# Side-chain edits in a minibinder against CcmA

The target is CcmA, an integral membrane protein involved in cell shape determination, from Gammaproteobacteria.

Target sequence: MFGKKEKKTAFAAGGTTLISKSTEIVGDVHFSGTLMIEGHIKGNVYAQDADNAQARVLESGKVEGEIRVPSLVINGTVTGNVYSSKHIELASKTVINGNVHYALIEIVKGAQVNGSLVYTTKQDVLKPKKVTPSTPVQSNPSSLANDAVPSKV

Starting binder sequence: SPYRPLEQLPDGSYILRRDDRSVRISPDEDGYHVVEIFDDDGNLIEVERLPPNYVLVLDENNNIVFKLQ

A model of the two together, with the target as the first chain:
């Protein structure tokens, strides 16, 4: 129990989608309401509702790609960057390989982030905008976007 | 367990060891990081307020580090 935090329940705000443990999705997921992930997503997860959508990566859940949602609870594995415009909770079984962009974050003991946690205002976090010319790069592991010249080949 | 609040490091960063605790970090109206630290039983034991130019990282031991930009 996190300091008497009341659970934010988004089930009443829209439907609930469950990606069960036996399901693997290859491709991007666009959802409204609550998305509960027990299975494996090889692709990105995007909320269609910038204000009320919630994603939950359950202990068995795995996402290989980025997540852009207003509210997010992670207790499983994410390989890729995470963008939350309102609230993110990293529960005790969390493993993130990538950067986390947050406005409000709760980090439970045991959660692991192999990357940076970047405070971000709530504007436009849910959609990648065009190039961000001098934004510090919270690069995914496969990118050389920092100070490196892109024409390294 | 006895608590050691955010410890300031020589470079002006702050570190919080997460042996038995959880942390909630949110902005206030002025964009400051409001850092709430909870013990293992879920009781709030510390509230700190850091300027917006701090950036949060987890180090190799999953300690929470607020680095000064």
């Amino acid at each position: 129990m996190f300091g008497k935090k009341e659970k934010k329940t988004a089930f009443a705000a829209g439907g609930t989608t469950l990606i069960s443990k036996s399901t693997e999705i290859v491709g991007d997921v666009h959802f409204s309401g609550t998305l509960m992930i027990e299975g494996h997503i090889k692709g990105n997860v995007y909320a269609q509702d910038a204000d009320n959508a919630q994603a939950r990566v359950l202990e068995s859940g795995k996402v290989e790609g980025e997540i852009r949602v207003p509210s997010l609870v992670i207790n499983g594995t994410v390989t890729g960057n995470v963008y939350s415009s309102k609230h993110i909770e990293l529960a005790s079984k969390t493993v993130i390989n990538g950067n986390v962009h947050y406005a409000l974050i709760e980090i439970v003991k045991g959660a692991q982030v192999n990357g940076s946690l970047v405070y971000t205002t709530k504007q436009d976090v849910l959609k990648p905008k065009k190039v961000t010319p001098s934004t510090p790069v919270q690069s995914n592991p496969s990118s050389l976007a920092n100070d490196a010249v892109p024409s390294k080949v | 367990s006895p608590y050691r609040p955010l410890e300031q490091l020589p470079d002006g960063s702050y570190i919080l060891r997460r042996d038995d605790r959880s942390v909630r970090i949110s902005p206030d109206e002025d964009g400051y990081h409001v850092v709430e630290i909870f013990d293992d039983d879920g009781n709030l034991i510390e509230v700190e307020r850091l300027p917006p130019n701090y950036v949060l990282v987890l180090d190799e031991n999953n300690n929470i580090v607020f680095k000064l930009q």

All structures and binding effects described here are computed predictions, not measurements.

## R18Q and S26R

The binder's loop residue R18, which hydrogen-bonds to the backbone of target V108, becomes glutamine. Its strand residue S26, which rests against target L104, becomes arginine. The prediction is that this variant will lose affinity relative to the starting design.

The model cannot place the variant reliably, so neither edit can be singled out. The starting design remains the running best.

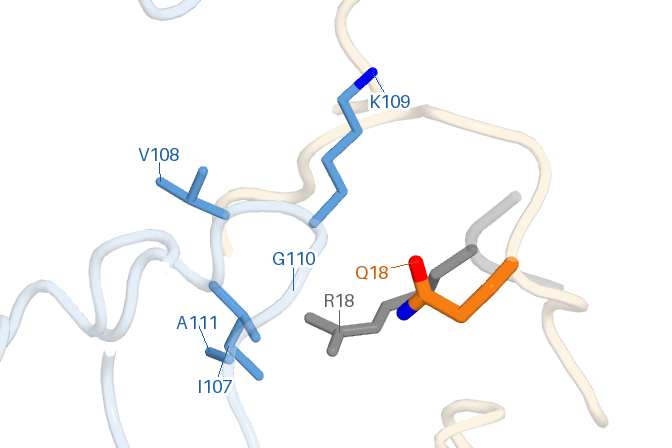
R18Q on the earlier design's pose, with the old side chain gray, the new one orange and target I107 through A111 blue. Throughout, dashed lines are the polar contacts of just the one model drawn; the discussion ignores those that don't recur across predictions.

## S22F and L58D

Binder S22 touches target V108 and hydrogen-bonds to the backbone of target K109; binder L58 lies against target V113 and L117. The binder with S22F and L58D is predicted to underperform the running best.

No dependable binding geometry emerges. Losing the serine hydroxyl could be costly, as could placing a charge beside hydrophobic side chains.

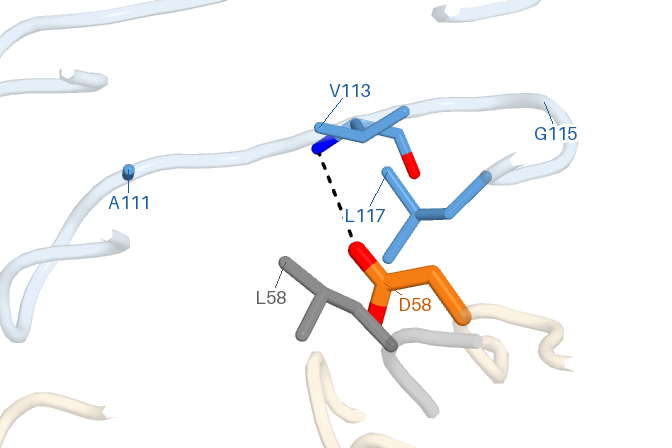
L58D with target A111, V113, G115 and L117.

## R21A and V57E

Alanine replaces binder R21, a loop residue that grazes target K109, and glutamate replaces binder V57, a strand residue touching target S116. Seemingly, the variant's predicted affinity is far higher than that of the running best. Both edits are carried forward.

The binder shifts on the target. Its A21 still grazes the lysine, and its E57 has no lasting target contact. Removing a positive charge near a lysine may help, but the contacts do not explain so large a gain or apportion the credit.

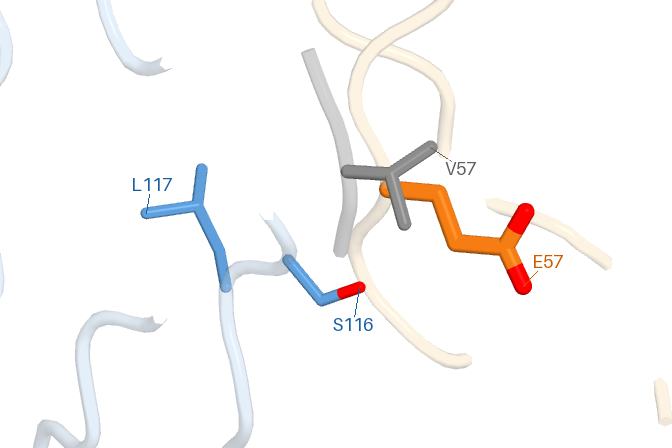
V57E with target S116 and L117.

## L56I and L58T

Two leucines on one binder strand change: L56, now against target Y102 and L117, and L58, against target V113 and L117. Summary for L56I with L58T: a predicted improvement, and both edits join the running best.

Binder I56 touches target L117 and pairs with its backbone. Binder T58 touches target V113 and hydrogen-bonds to the target backbone at V113 and G115. Elsewhere, binder H33 leaves target Y119, and binder I64 leaves target I107. Both new residues are β-branched, forking next to the backbone, which favors an extended chain and may improve strand pairing.

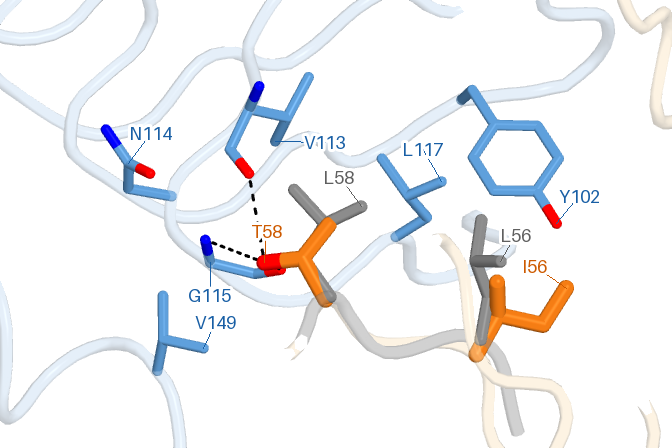
L56I and L58T, with the old binder laid onto the new pose, near target Y102, V113, G115 and L117.

## I25V

Binder I25 nestles against target Y102 and I105 and pairs with the latter's backbone. The I25V variant is expected to roughly keep the affinity of the running best, and is not adopted.

Valine preserves these interactions, suggesting that isoleucine's extra carbon is dispensable. New contacts from binder R18 to target G110 and Q112, and from binder I64 to target I107, bring no evident net benefit.

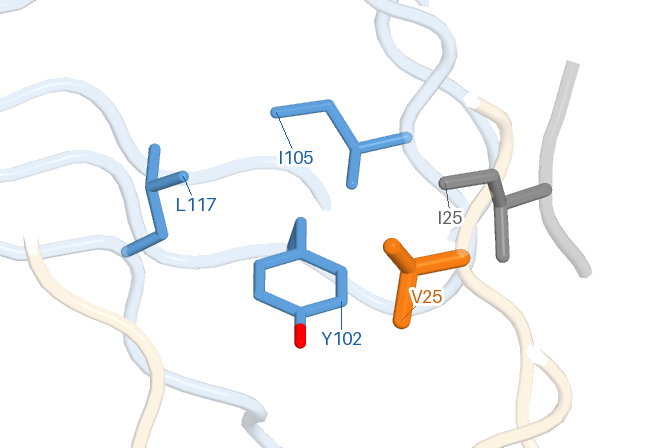
I25V with target Y102, I105 and L117.

## P27V

Binder P27, further along the same strand, leans on target Y119. In the model, the binder with P27V outbinds the running best, and the edit is kept.

Valine retains the tyrosine contact. Binder R18 gains a backbone hydrogen bond with target G110, and binder I64 meets target I107, while binder S26 leaves target L104. Free of proline's ring, the strand may settle more comfortably against the target.

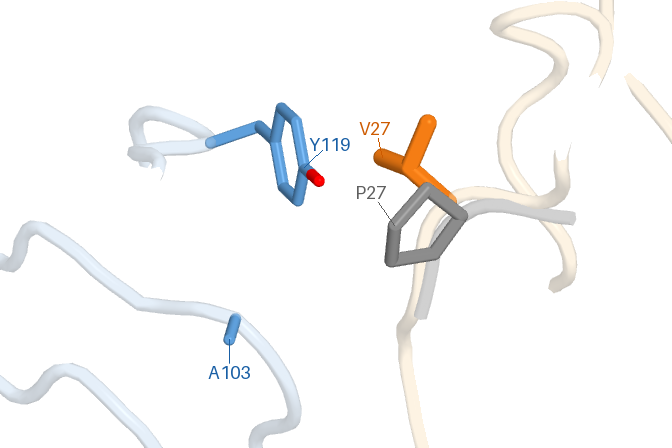
P27V with target A103 and Y119.

## H33V and T58N

Valine replaces binder H33, a strand residue that skims target Y102. Asparagine replaces binder T58, which hydrogen-bonds to target V113 and G115. The variant's computed affinity appears lower than that of the running best.

Binder V33 makes no persistent target contact. Binder N58 still touches target V113 and bonds to target G115, but the hydrogen bond to V113 disappears, as does the contact of binder I64 with target I107. Asparagine may lack threonine's geometry, although either edit could be responsible.

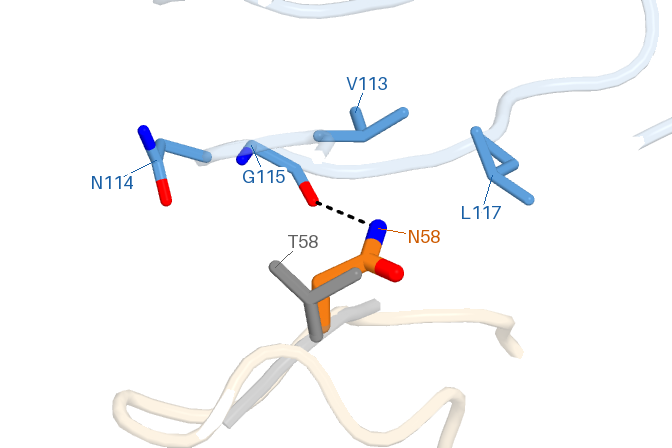
T58N with target V113, N114, G115 and L117.

## A21S and V55T

Binder A21 brushes target K109, while binder V55, in a strand, has no stable target partner. Summary for A21S with V55T: a predicted setback.

Neither new hydroxyl adds a target contact, and binder R18 loses its backbone bond with target G110. An indirect effect on the loop is possible, but contacts at the edited positions offer no explanation.

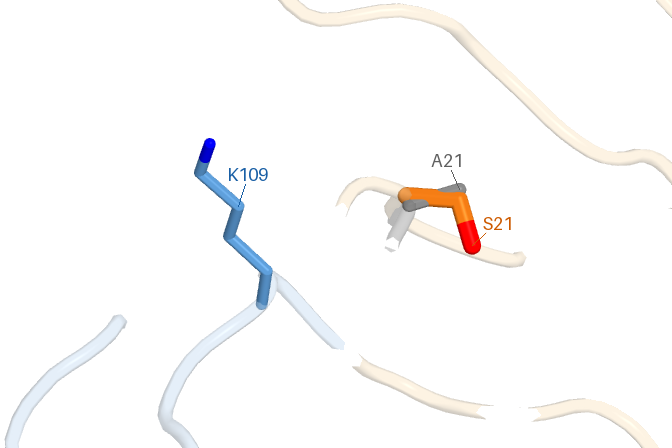
A21S with target K109.

## A21S and V23I

The same loop edit beside target K109 now accompanies V23I. Binder V23 touches target I107 and pairs with its backbone. According to the prediction, this variant will lose affinity for the target.

Both positions keep their contacts, but binder R18 loses its bond with target G110, and binder I64 parts from target I107. Serine is common to both variants that disturb the loop in this way, yet is never tested alone; crowding by isoleucine is also plausible.

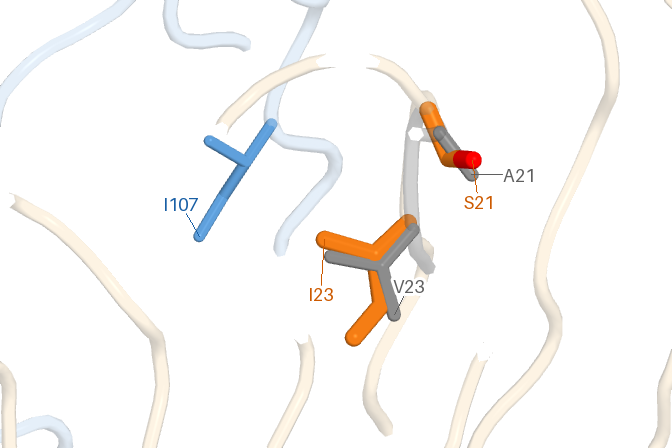
V23I and A21S, with the old binder laid onto the new pose, alongside target I107.

## T58R and I64M

Binder T58 bonds to the target backbone at V113 and G115, and binder I64, on the next strand, contacts target I107. The binder with T58R and I64M is expected to underperform the running best.

Arginine still touches target V113 but makes none of threonine's hydrogen bonds. Methionine reaches target L117 as well as I107. The wider contact may fail to repay the lost bonds, though the edits' effects are not separated.

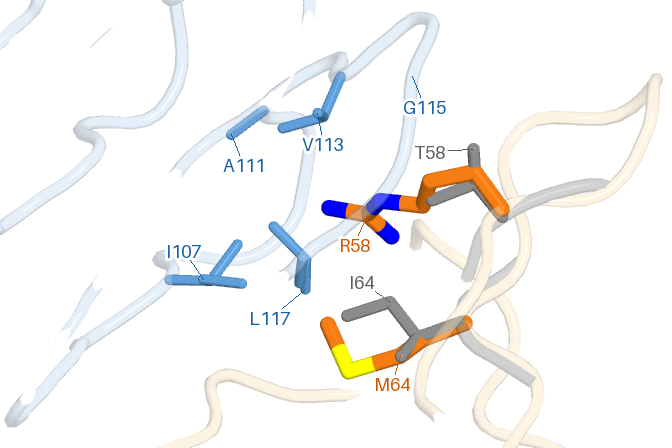
T58R and I64M, with the old binder laid onto the new pose, near target I107, V113, G115 and L117.

## V23Y and T58L

Tyrosine replaces binder V23, paired with target I107, and leucine replaces binder T58, bonded to target V113 and G115. Seemingly, the variant's modelled affinity is far lower than that of the running best.

Tyrosine retains valine's contacts, whereas leucine touches target I107 and V113 without hydrogen bonding. Binder E57 gains a bond to target S116, but binder R18 loses target G110, and binder N62 loses target Q112 and V113. Added bulk and missing hydrogen bonds may together loosen this stretch.

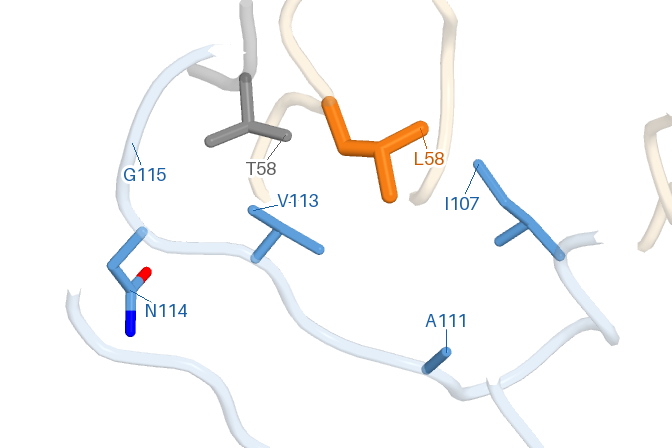
T58L with target I107, V113 and G115.

## I56M

Binder I56, which touches target L117 and pairs with its backbone, becomes methionine. Summary for I56M: a large predicted setback.

Methionine keeps these interactions and adds target Y102. Binder I64 moves from target I107 to L117, while binder R18 and S26 pick up target I107 and L104, respectively. Extra contacts thus need not mean a better fit: a flexible, unbranched side chain probably supports the strand less well.

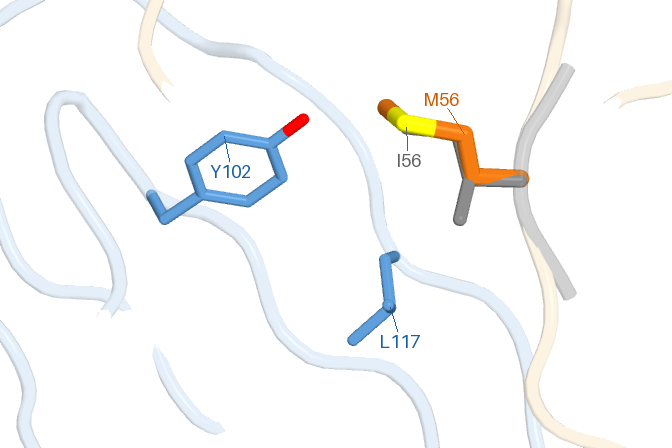
I56M with target Y102 and L117.

## I56L

Binder I56, the partner of target L117, returns to leucine. The model indicates that the I56L variant will lose a great deal of affinity.

Leucine touches target Y102 and L117 but loses the backbone pairing. Binder I64 leaves target I107, and binder S26 regains target L104. Since methionine keeps the pairing and also fares badly, the likelier common cause is loss of isoleucine's β-branched shape.

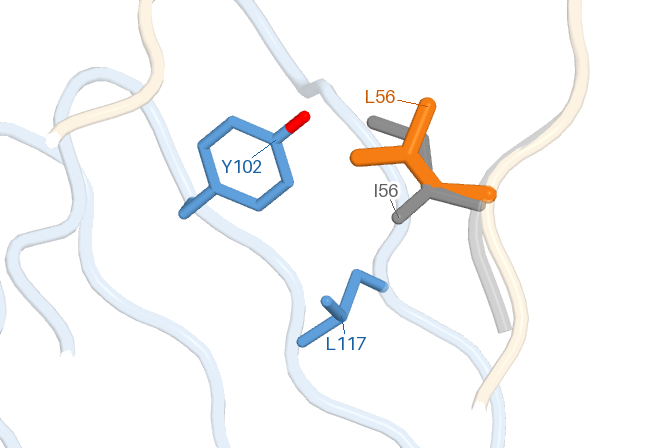
I56L with target Y102 and L117.

## V23F and I56L

Binder V23 and I56 pair with target I107 and L117, respectively. The binder with V23F and I56L is predicted to fall far short of the running best.

Phenylalanine keeps valine's contacts, while leucine again touches target L117 without pairing. Binder R18 loses target G110, and binder I64 slides from target I107 to L117. Because I56L alone brings a large loss, phenylalanine's own effect is unclear, but it provides no rescue.

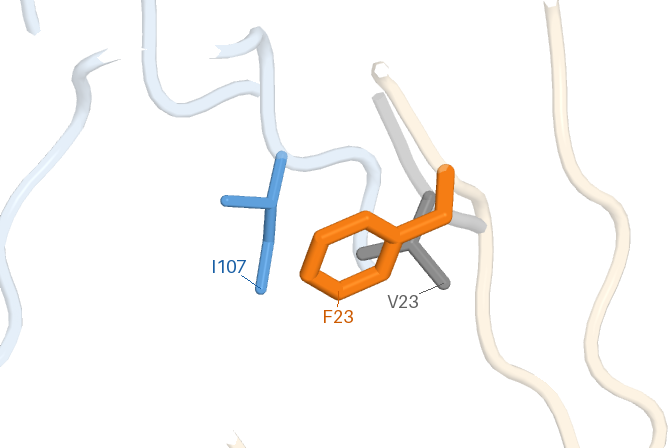
V23F with target I107.

## R18N

Asparagine replaces binder R18, whose backbone bonds to that of G110 in a target loop. The variant's predicted affinity seems about the same as that of the running best, so arginine stays.

Binder N18 bonds to the backbone of target A111 instead. One loop hydrogen bond apparently substitutes for another, with little need for a positive charge.

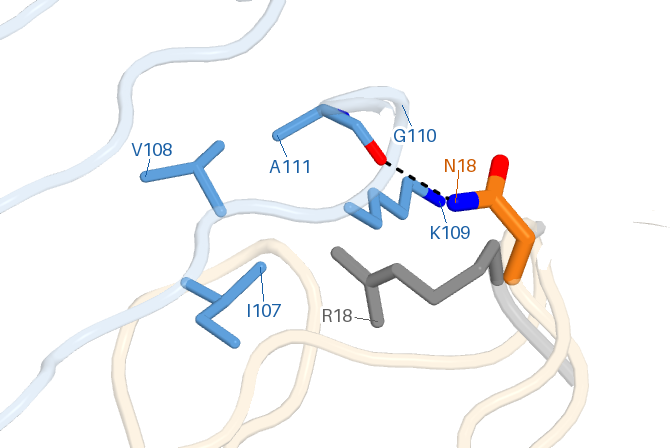
R18N with target I107 through A111.

## T58V

Binder T58, bonded to target V113 and G115, becomes valine, which exchanges a hydroxyl for a methyl group. Summary for T58V: a predicted setback.

Valine touches target V113 and L117, but the hydrogen bonds vanish. Binder R18 also loses target G110, and binder I64 shifts from target I107 to L117. With size and branching nearly unchanged, the hydroxyl is the likely source of threonine's advantage.

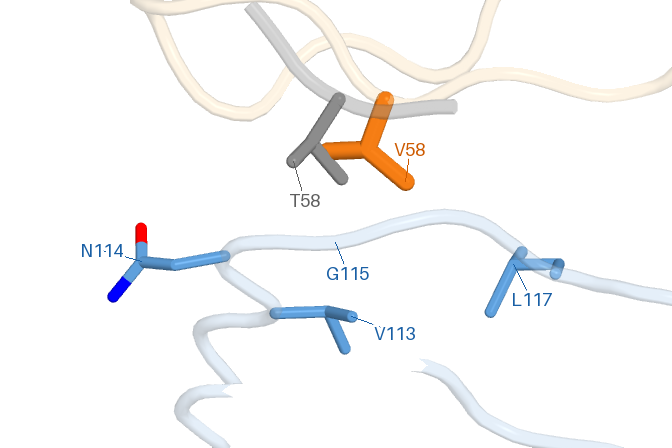
T58V with target V113, N114, G115 and L117.

## The design with R21A, P27V, L56I, V57E and L58T

The overall best design carries these edits and is predicted to bind far better than the start, with a confidently modelled interface.

Final binder sequence: SPYRPLEQLPDGSYILRRDDASVRISVDEDGYHVVEIFDDDGNLIEVERLPPNYVIETDENNNIVFKLQ

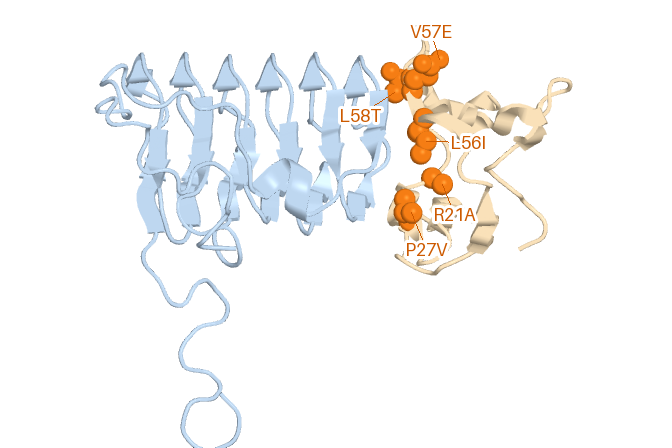
The final complex, with the target pale blue, the binder pale orange and side chains that differ from the start as orange spheres.

## What this target wants from a binder

The predictions favor backbone pairing along two stretches of the target. In the first, binder V23 and I25 pair with target I107 and I105, and binder V27 meets target Y119. Modest aliphatic side chains suit this strand: isoleucine or valine at 25, and valine over proline at 27. Larger residues at 23 occur only in losing variants, though always with another edit. Binder S22 engages target V108 and K109, and binder R24 and D40 form salt bridges with target E106 and K109, but their individual worth is untested.

Along the second stretch, the predictions favor isoleucine at binder position 56, facing target L117, and threonine at 58, offering a hydroxyl to the target backbone near V113 and G115. Binder N62 and I64 add support at target Q112, V113 and I107. In the binder loop, position 18 accepts arginine or asparagine, while A21 is favored jointly with the strand residue E57.

The predictions argue against leucine or methionine at 56, against giving up threonine at 58, and against trading a snug, hydrogen-bonded strand for broader hydrophobic contact.